# Edits to an antibody Fv against a Burkholderiaceae transcriptional regulator

An aspartate projected from a helix of the target, a Burkholderiaceae transcriptional regulator, amid other acidic side chains and beside an aromatic patch. An antibody Fv was varied against this site. All structures and binding effects came from computational prediction, so they were plausible estimates rather than measurements.

Target sequence: MRSDSTRFRIDPTPRRADGEYMAHARISANRADGSEYDVHMSGDLAGFELREDAIDYAKGWAQQWLHARFG

Starting design: VH: EVQLVQSGAEVKKPGASVKVSCKASGYTFTEYQIHWVRQAPGQGLEWIGYIRAKRGRATYARKFQGRVTMTADTSTSTVYMELSSLRSEDTAVYYCARLGYSSRRPLDYWGQGTLVTVSS VL: DVQVTQSPSSLSASVGDRVTITCRSSQSLSGSWSNNKLSWYLHKPGKAPQLLIYEASNRASGVPDRFSGSGSGTDFTLTISSLQPEDFATYYCQQSILFPLTFGQGTKVEIK

Here is the predicted structure of the unmutated complex.
């Protein structure tokens, strides 16, 4: 039963805007037929100078969001 | 040498606003974020929010949303934090602090602090 | 919000003692590249806070070798290997994994 916090996929790809990396998270899952669907999209979260900082933020945000919902 | 110099102490009445300045020197002002943190008497450190000097974009803690405004003046390398609708519990020392370009240097340089006293 | 909790709230120690302060986070502070978004600050009355440790274990520039940080995930430790008279201060941990940035309650270190 547990293993699947990993059944949710977190896509932390930042959105590039105005010389910064905007933290942004797309949370998805698979249907029974194997097709992917979006569970939640964060919108713009926070801006960072470094891409890896934006990625770290988005991952942490998505993990907290999932915990609050499916916990 | 990086320096953040803040405006002097303020005494305010409940319901008023206060605007604290933080003048930066010794680095490229537009490449760094300035964060604001306060410490009420007998309390720990509390984060208020930050501003990115380059475009003047700010993010505020939910607790202060609607009461705080941060602005940046690139011509003077100065950030301002304005807190409105003051209450006695807003009495605190307010600090500005620079976040380094990388997460490896989070709040590495701090201003000297500005005491804001809110009293009747 | 992410909570960080320090212990102890205060302690008294003699010059030369080893001092250990702990910080526990309500969620993991681990970043994508094994970096932990946890910093330690020293704060003396009438002075600005001073960064000691960033990313859990890296000393900031000019910080003496007697200060070290360790830990990962949710449990972190600041150690002062040989306490000096100038080390009396309040110490704060701070997480930067999510906004709002949050600080521990502080640990006051008193030297006798």

Numbering is sequential along each chain; binder residues carry VH or VL, and unprefixed residues belong to the target. Initially, the aspartate, D56, met VL S32, VL W33 and VL K37. VL L98 and VL F99 lay against Y57, while three VH arginines faced D18 and E20.

## Trial 1: VL W33Y

VL W33Y, in CDR-L1, left predicted binding about the same and was not kept. Tryptophan had covered E52, I55 and D56, whereas tyrosine reached only E52, suggesting that the larger ring's extra packing contributed little.

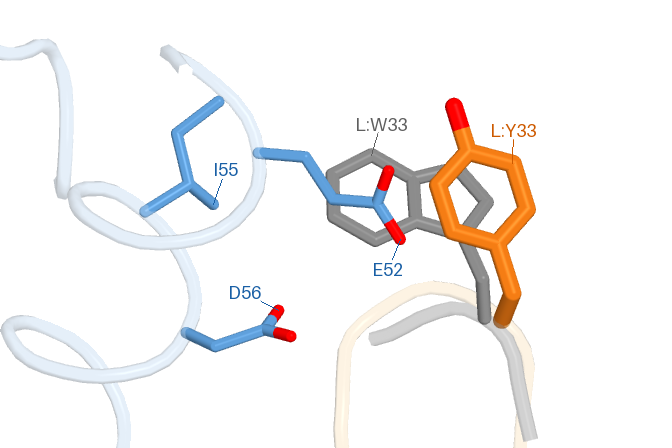
VL W33Y is shown beside E52, I55 and D56, with the old side chain gray, the new orange and target residues blue. In every panel, a dashed line is a polar contact in that particular model; some don't hold up in repeat predictions, and the text doesn't count them.

## Trial 2: VL S32M and VL K37V

With VL S32M and VL K37V, the modelled interaction was about as strong as before. The serine's hydrogen bonds to D56 and K59 disappeared, as did the lysine's salt bridges to D53 and D56. The binder shifted, however, and new VH contacts with G47 and E49 may have compensated. Neither edit was retained.

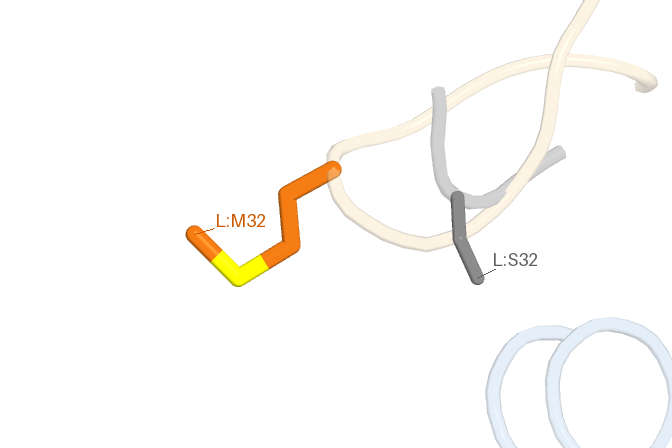
VL S32M is shown with the old binder laid onto the new pose.

## Trial 3: VL W33K

VL W33K was predicted to improve binding and was carried forward. Like tyrosine, lysine packed only against E52, but its positive charge plausibly suited the acidic surroundings, even without a salt bridge. VL Q27 gained a hydrogen bond to the G60 backbone, while VH S103 and VL S32 each lost one.

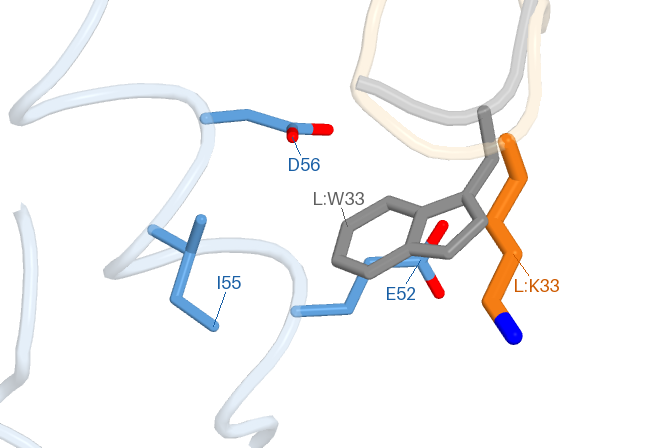
VL W33K is shown beside E52, I55 and D56.

## Trial 4: VH R105Y

VH R105Y, in CDR-H3, made little difference to predicted binding and was set aside. Tyrosine preserved the arginine's packing against F48 and added packing and a backbone hydrogen bond at D53, without evident benefit.

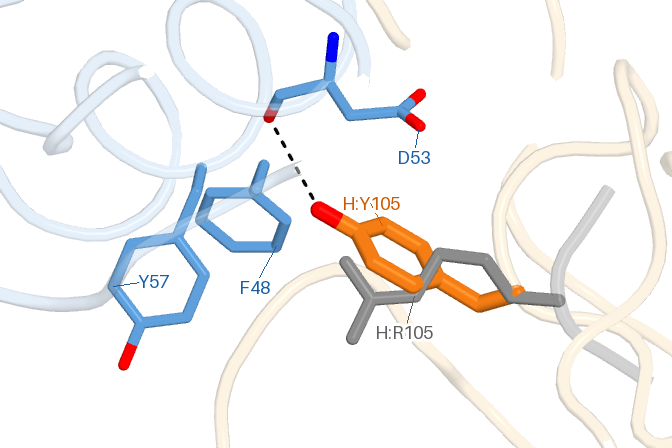
VH R105Y is shown with F48, D53 and Y57.

## Trial 5: VH R52Y

VH R52Y made the modelled interaction much weaker than in the best design so far. This CDR-H2 arginine had formed salt bridges with E20 and E49, which a neutral ring could not replace. The variant could not be placed reliably, so that explanation remained an inference.

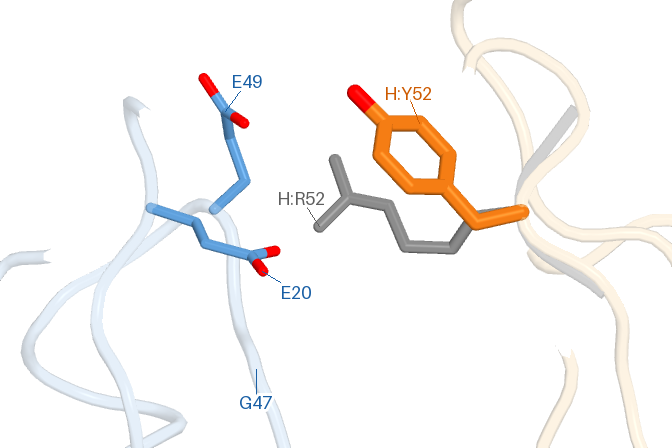
VH R52Y is laid onto the earlier pose beside E20, G47 and E49.

## Trial 6: VH R57E and VL K33Y

Together, VH R57E and VL K33Y were predicted to impair binding, and the pose became uncertain. Glutamate probably repelled D18 and E20, the arginine's former salt-bridge partners, but losing the lysine beside E52 may also have mattered.

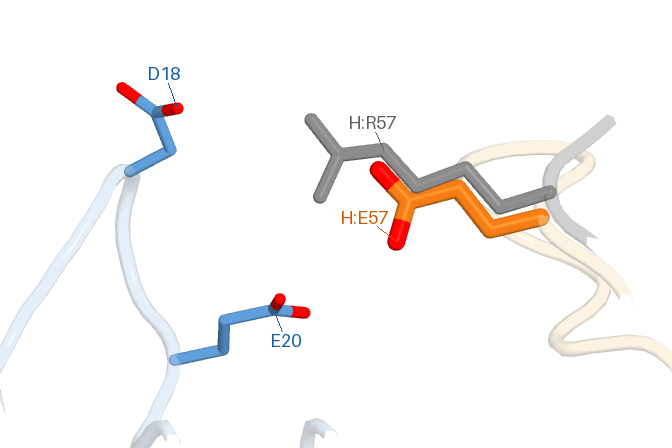
VH R57E is shown with D18 and E20.

## Trial 7: VL G31K and VL K37N

The variant carrying VL G31K and VL K37N was predicted to bind worse. The glycine had only grazed D56, whereas VL K37 had paired with D53 and D56. Losing those salt bridges was a plausible cause, but no dependable structure emerged, and this trial could not separate the edits.

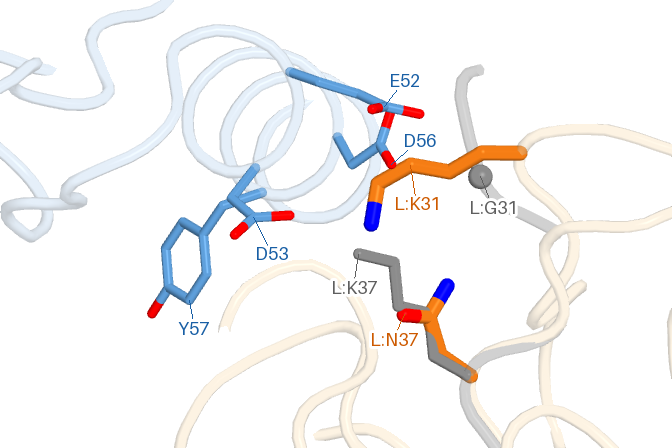
VL G31K and VL K37N are laid onto the earlier pose near E52, D53, D56 and Y57.

## Trial 8: VH R55Y

VH R55Y was predicted to impair binding severely, leaving no well-defined complex. The arginine had made only marginal contact with D18, so contacts did not explain the loss. Longer-range attraction to this acidic region may have contributed.

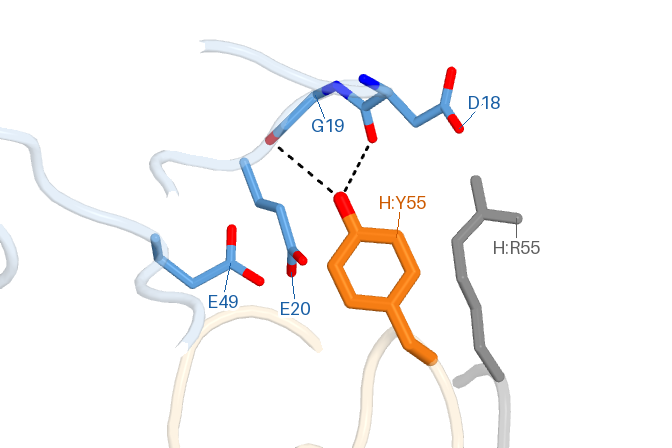
VH R55Y is shown with D18, G19, E20 and E49.

## Trial 9: VL S32L and VL K37E

The modelled interaction became far weaker with VL S32L and VL K37E, and its geometry was unresolved. Leucine lacked the hydroxyl that had bonded to D56, while glutamate reversed the charge facing D53 and D56. Either could have been costly.

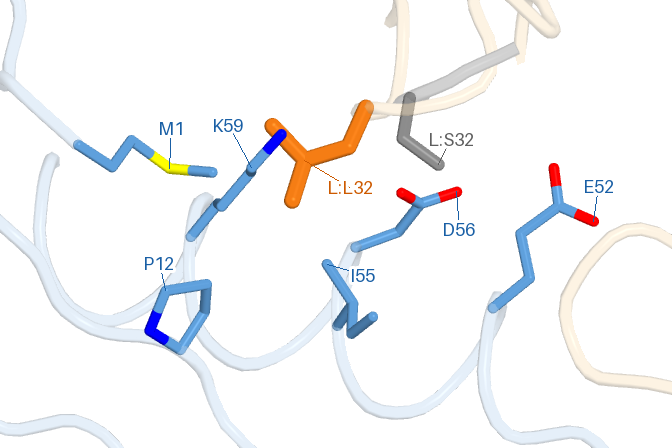
VL S32L is laid onto the earlier pose near E52, I55, D56 and K59.

## Trial 10: VH R105Y and VL K33P

Combining VH R105Y with VL K33P gave much worse predicted binding and no trustworthy pose. Since the tyrosine alone had been neutral, suspicion fell on proline, which removed the charge beside E52 and may have distorted CDR-L1.

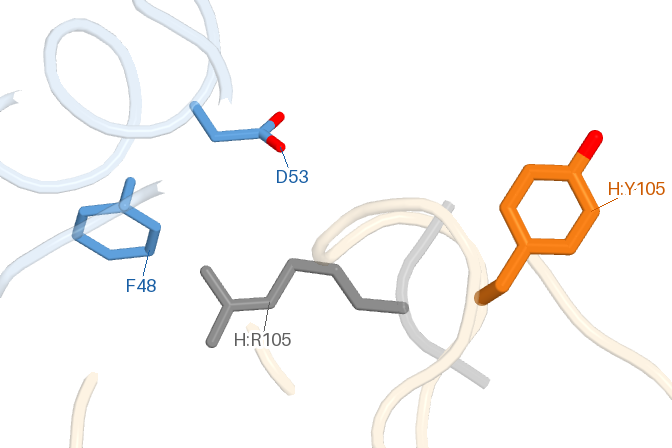
VH R105Y is shown with F48 and D53.

## Trial 11: VH R52K and VL L98Y

VH R52K with VL L98Y greatly weakened the modelled interaction, leaving the new contacts uncertain. Lysine kept the charge but perhaps not arginine's reach to E20 and E49. Tyrosine may have crowded the leucine's place among Y57, G60, W61 and Q64. Neither effect was isolated.

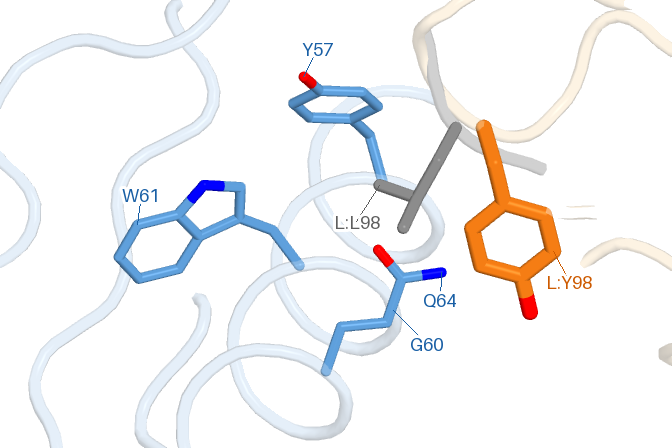
VL L98Y is shown among Y57, G60, W61 and Q64.

## Trial 12: VL K33N and VL L98F

With VL K33N and VL L98F, the Fv was predicted to bind far worse and had no clear placement. An aromatic ring may again have fitted poorly over G60, although the lysine beside E52 was lost at the same time.

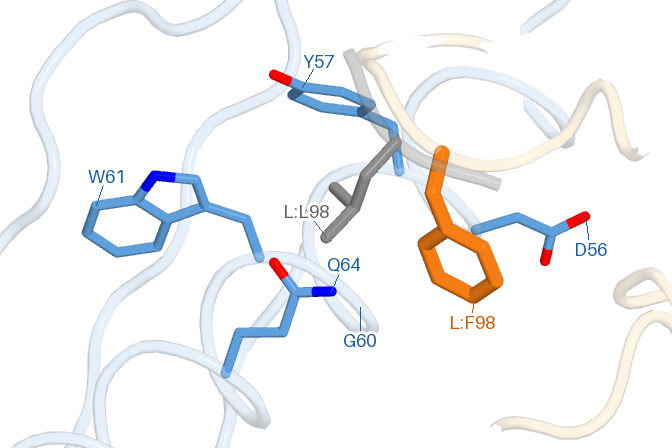
VL L98F is shown with D56, Y57, G60, W61 and Q64.

## Trial 13: VL K37N

VL K37N alone weakened the modelled interaction and left the pose in doubt. Short, neutral asparagine presumably could not replace the salt bridges to D53 and D56. Valine had been tolerated here in trial 2, but with different neighbours and a shifted pose.

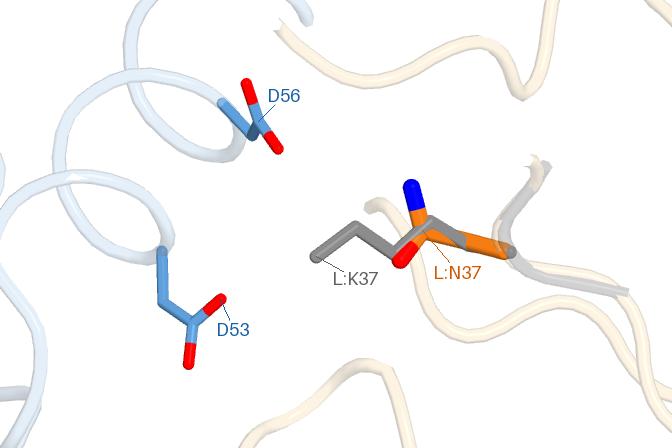
VL K37N is shown with D53 and D56.

## Trial 14: VL S32R

Predicted binding was much worse after VL S32R, with no reliable arrangement of the complex. Serine had hydrogen-bonded to D56. Despite its complementary charge, arginine may have been unable to reproduce that close geometry, or may have been repelled by K59.

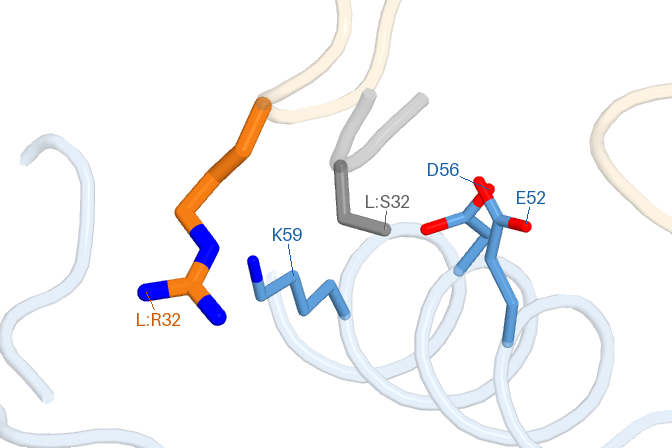
VL S32R is laid onto the earlier pose beside E52, D56 and K59.

## Trial 15: VL G31L

VL G31L made the modelled interaction much stronger and joined VL W33K in the best design so far. Where glycine had scarcely reached D56, leucine rested against D56 and K59, probably filling vacant space along the helix. Elsewhere, VH gained hydrogen bonds to E49 and the backbones of G47 and D18, while some polar contacts disappeared, including the VH R52 salt bridge to E49.

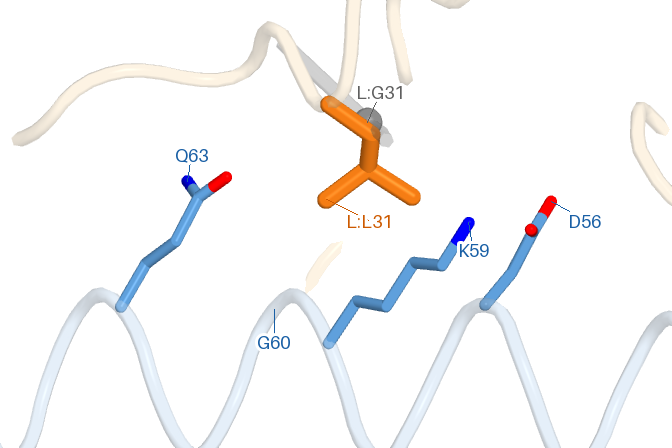
VL G31L is shown near D56, K59, G60 and Q63, with the old binder laid onto the new pose.

## Trial 16: VH A53Y and VL L31E

VH A53Y plus VL L31E was predicted to impair binding sharply, and no convincing pose resulted. Glutamate replaced the leucine's packing with a like charge near D56, while tyrosine may have been too large where alanine had just brushed E49. Their contributions could not be separated.

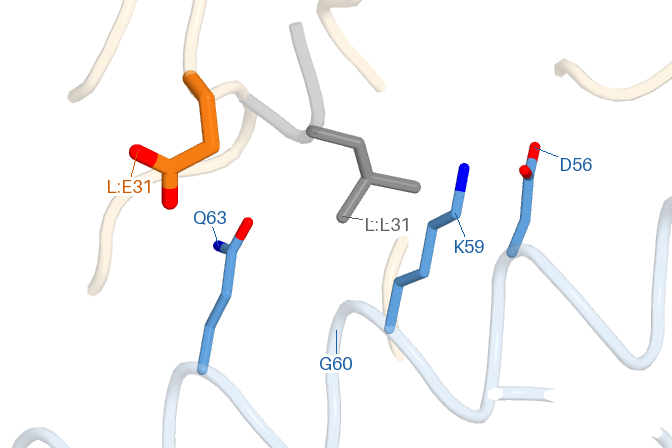
VL L31E is laid onto the earlier pose near D56, K59, G60 and Q63.

## Trial 17: VH L99Q and VL I97L

The design with VH L99Q and VL I97L was predicted to bind better, and both edits were kept. Neither side chain at VH 99 touched the target consistently, and both at VL 97 lay against G60, so direct contacts did not explain the gain. CDR-H2 contacts rearranged, with the VH K54 backbone bonding to E49 and VH R57 trading its D18 salt bridge for a hydrogen bond to that residue's backbone.

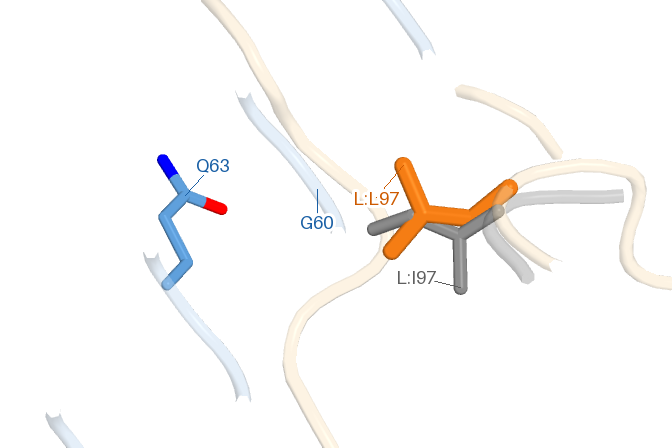
VL I97L is shown with G60 and Q63.

## Trial 18: VH A53V

VH A53V left predicted binding essentially unchanged and was not adopted. The alanine's faint contact with E49 and the neighbouring VH K54 backbone bond both disappeared, suggesting that neither was critical.

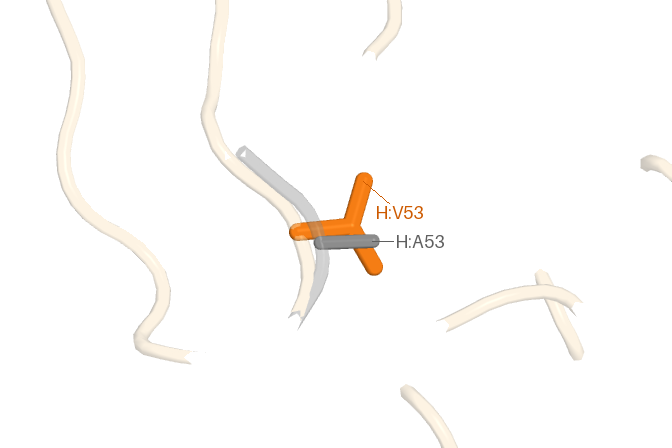
VH A53V is shown in close-up.

## The resulting design and the target's preferences

The best design overall combined VL W33K, VL G31L, VL I97L and VH L99Q. It had a confidently modelled interface and was predicted to bind far better than the start.

Final design: VH: EVQLVQSGAEVKKPGASVKVSCKASGYTFTEYQIHWVRQAPGQGLEWIGYIRAKRGRATYARKFQGRVTMTADTSTSTVYMELSSLRSEDTAVYYCARQGYSSRRPLDYWGQGTLVTVSS VL: DVQVTQSPSSLSASVGDRVTITCRSSQSLSLSKSNNKLSWYLHKPGKAPQLLIYEASNRASGVPDRFSGSGSGTDFTLTISSLQPEDFATYYCQQSLLFPLTFGQGTKVEIK

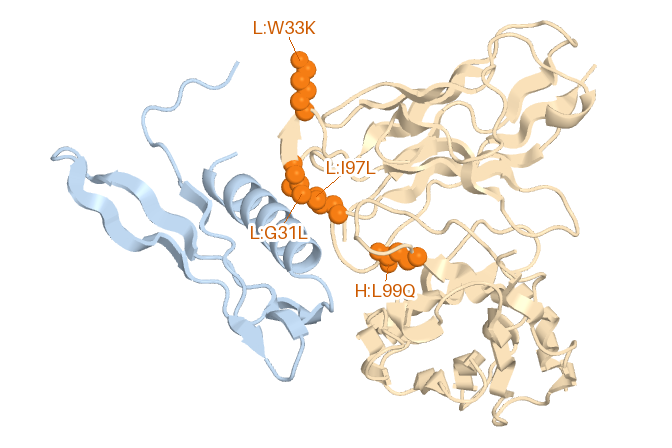
The final complex is shown with the target pale blue, the binder pale orange and side chains differing from the start as orange spheres.

The predictions favored well-placed positive charge against this acidic site: arginines at VH 52, VH 55 and probably VH 57 near D18 and E20, lysine at VL 37 against D56, and lysine over an aromatic at VL 33. Along the helix they favored leucine at VL 31, against D56 and K59. Leucines at VL 97 and VL 98 covered the surface around G60, while VL F99, never varied, packed against A46, F48 and Y57.

They argued against tyrosine at VH 52 or VH 55, asparagine at VL 37, and arginine in place of the small serine at VL 32. With less certainty, because these edits came only in pairs, they also disfavored acidic side chains facing the target's carboxylates, proline at VL 33 and aromatic rings at VL 98.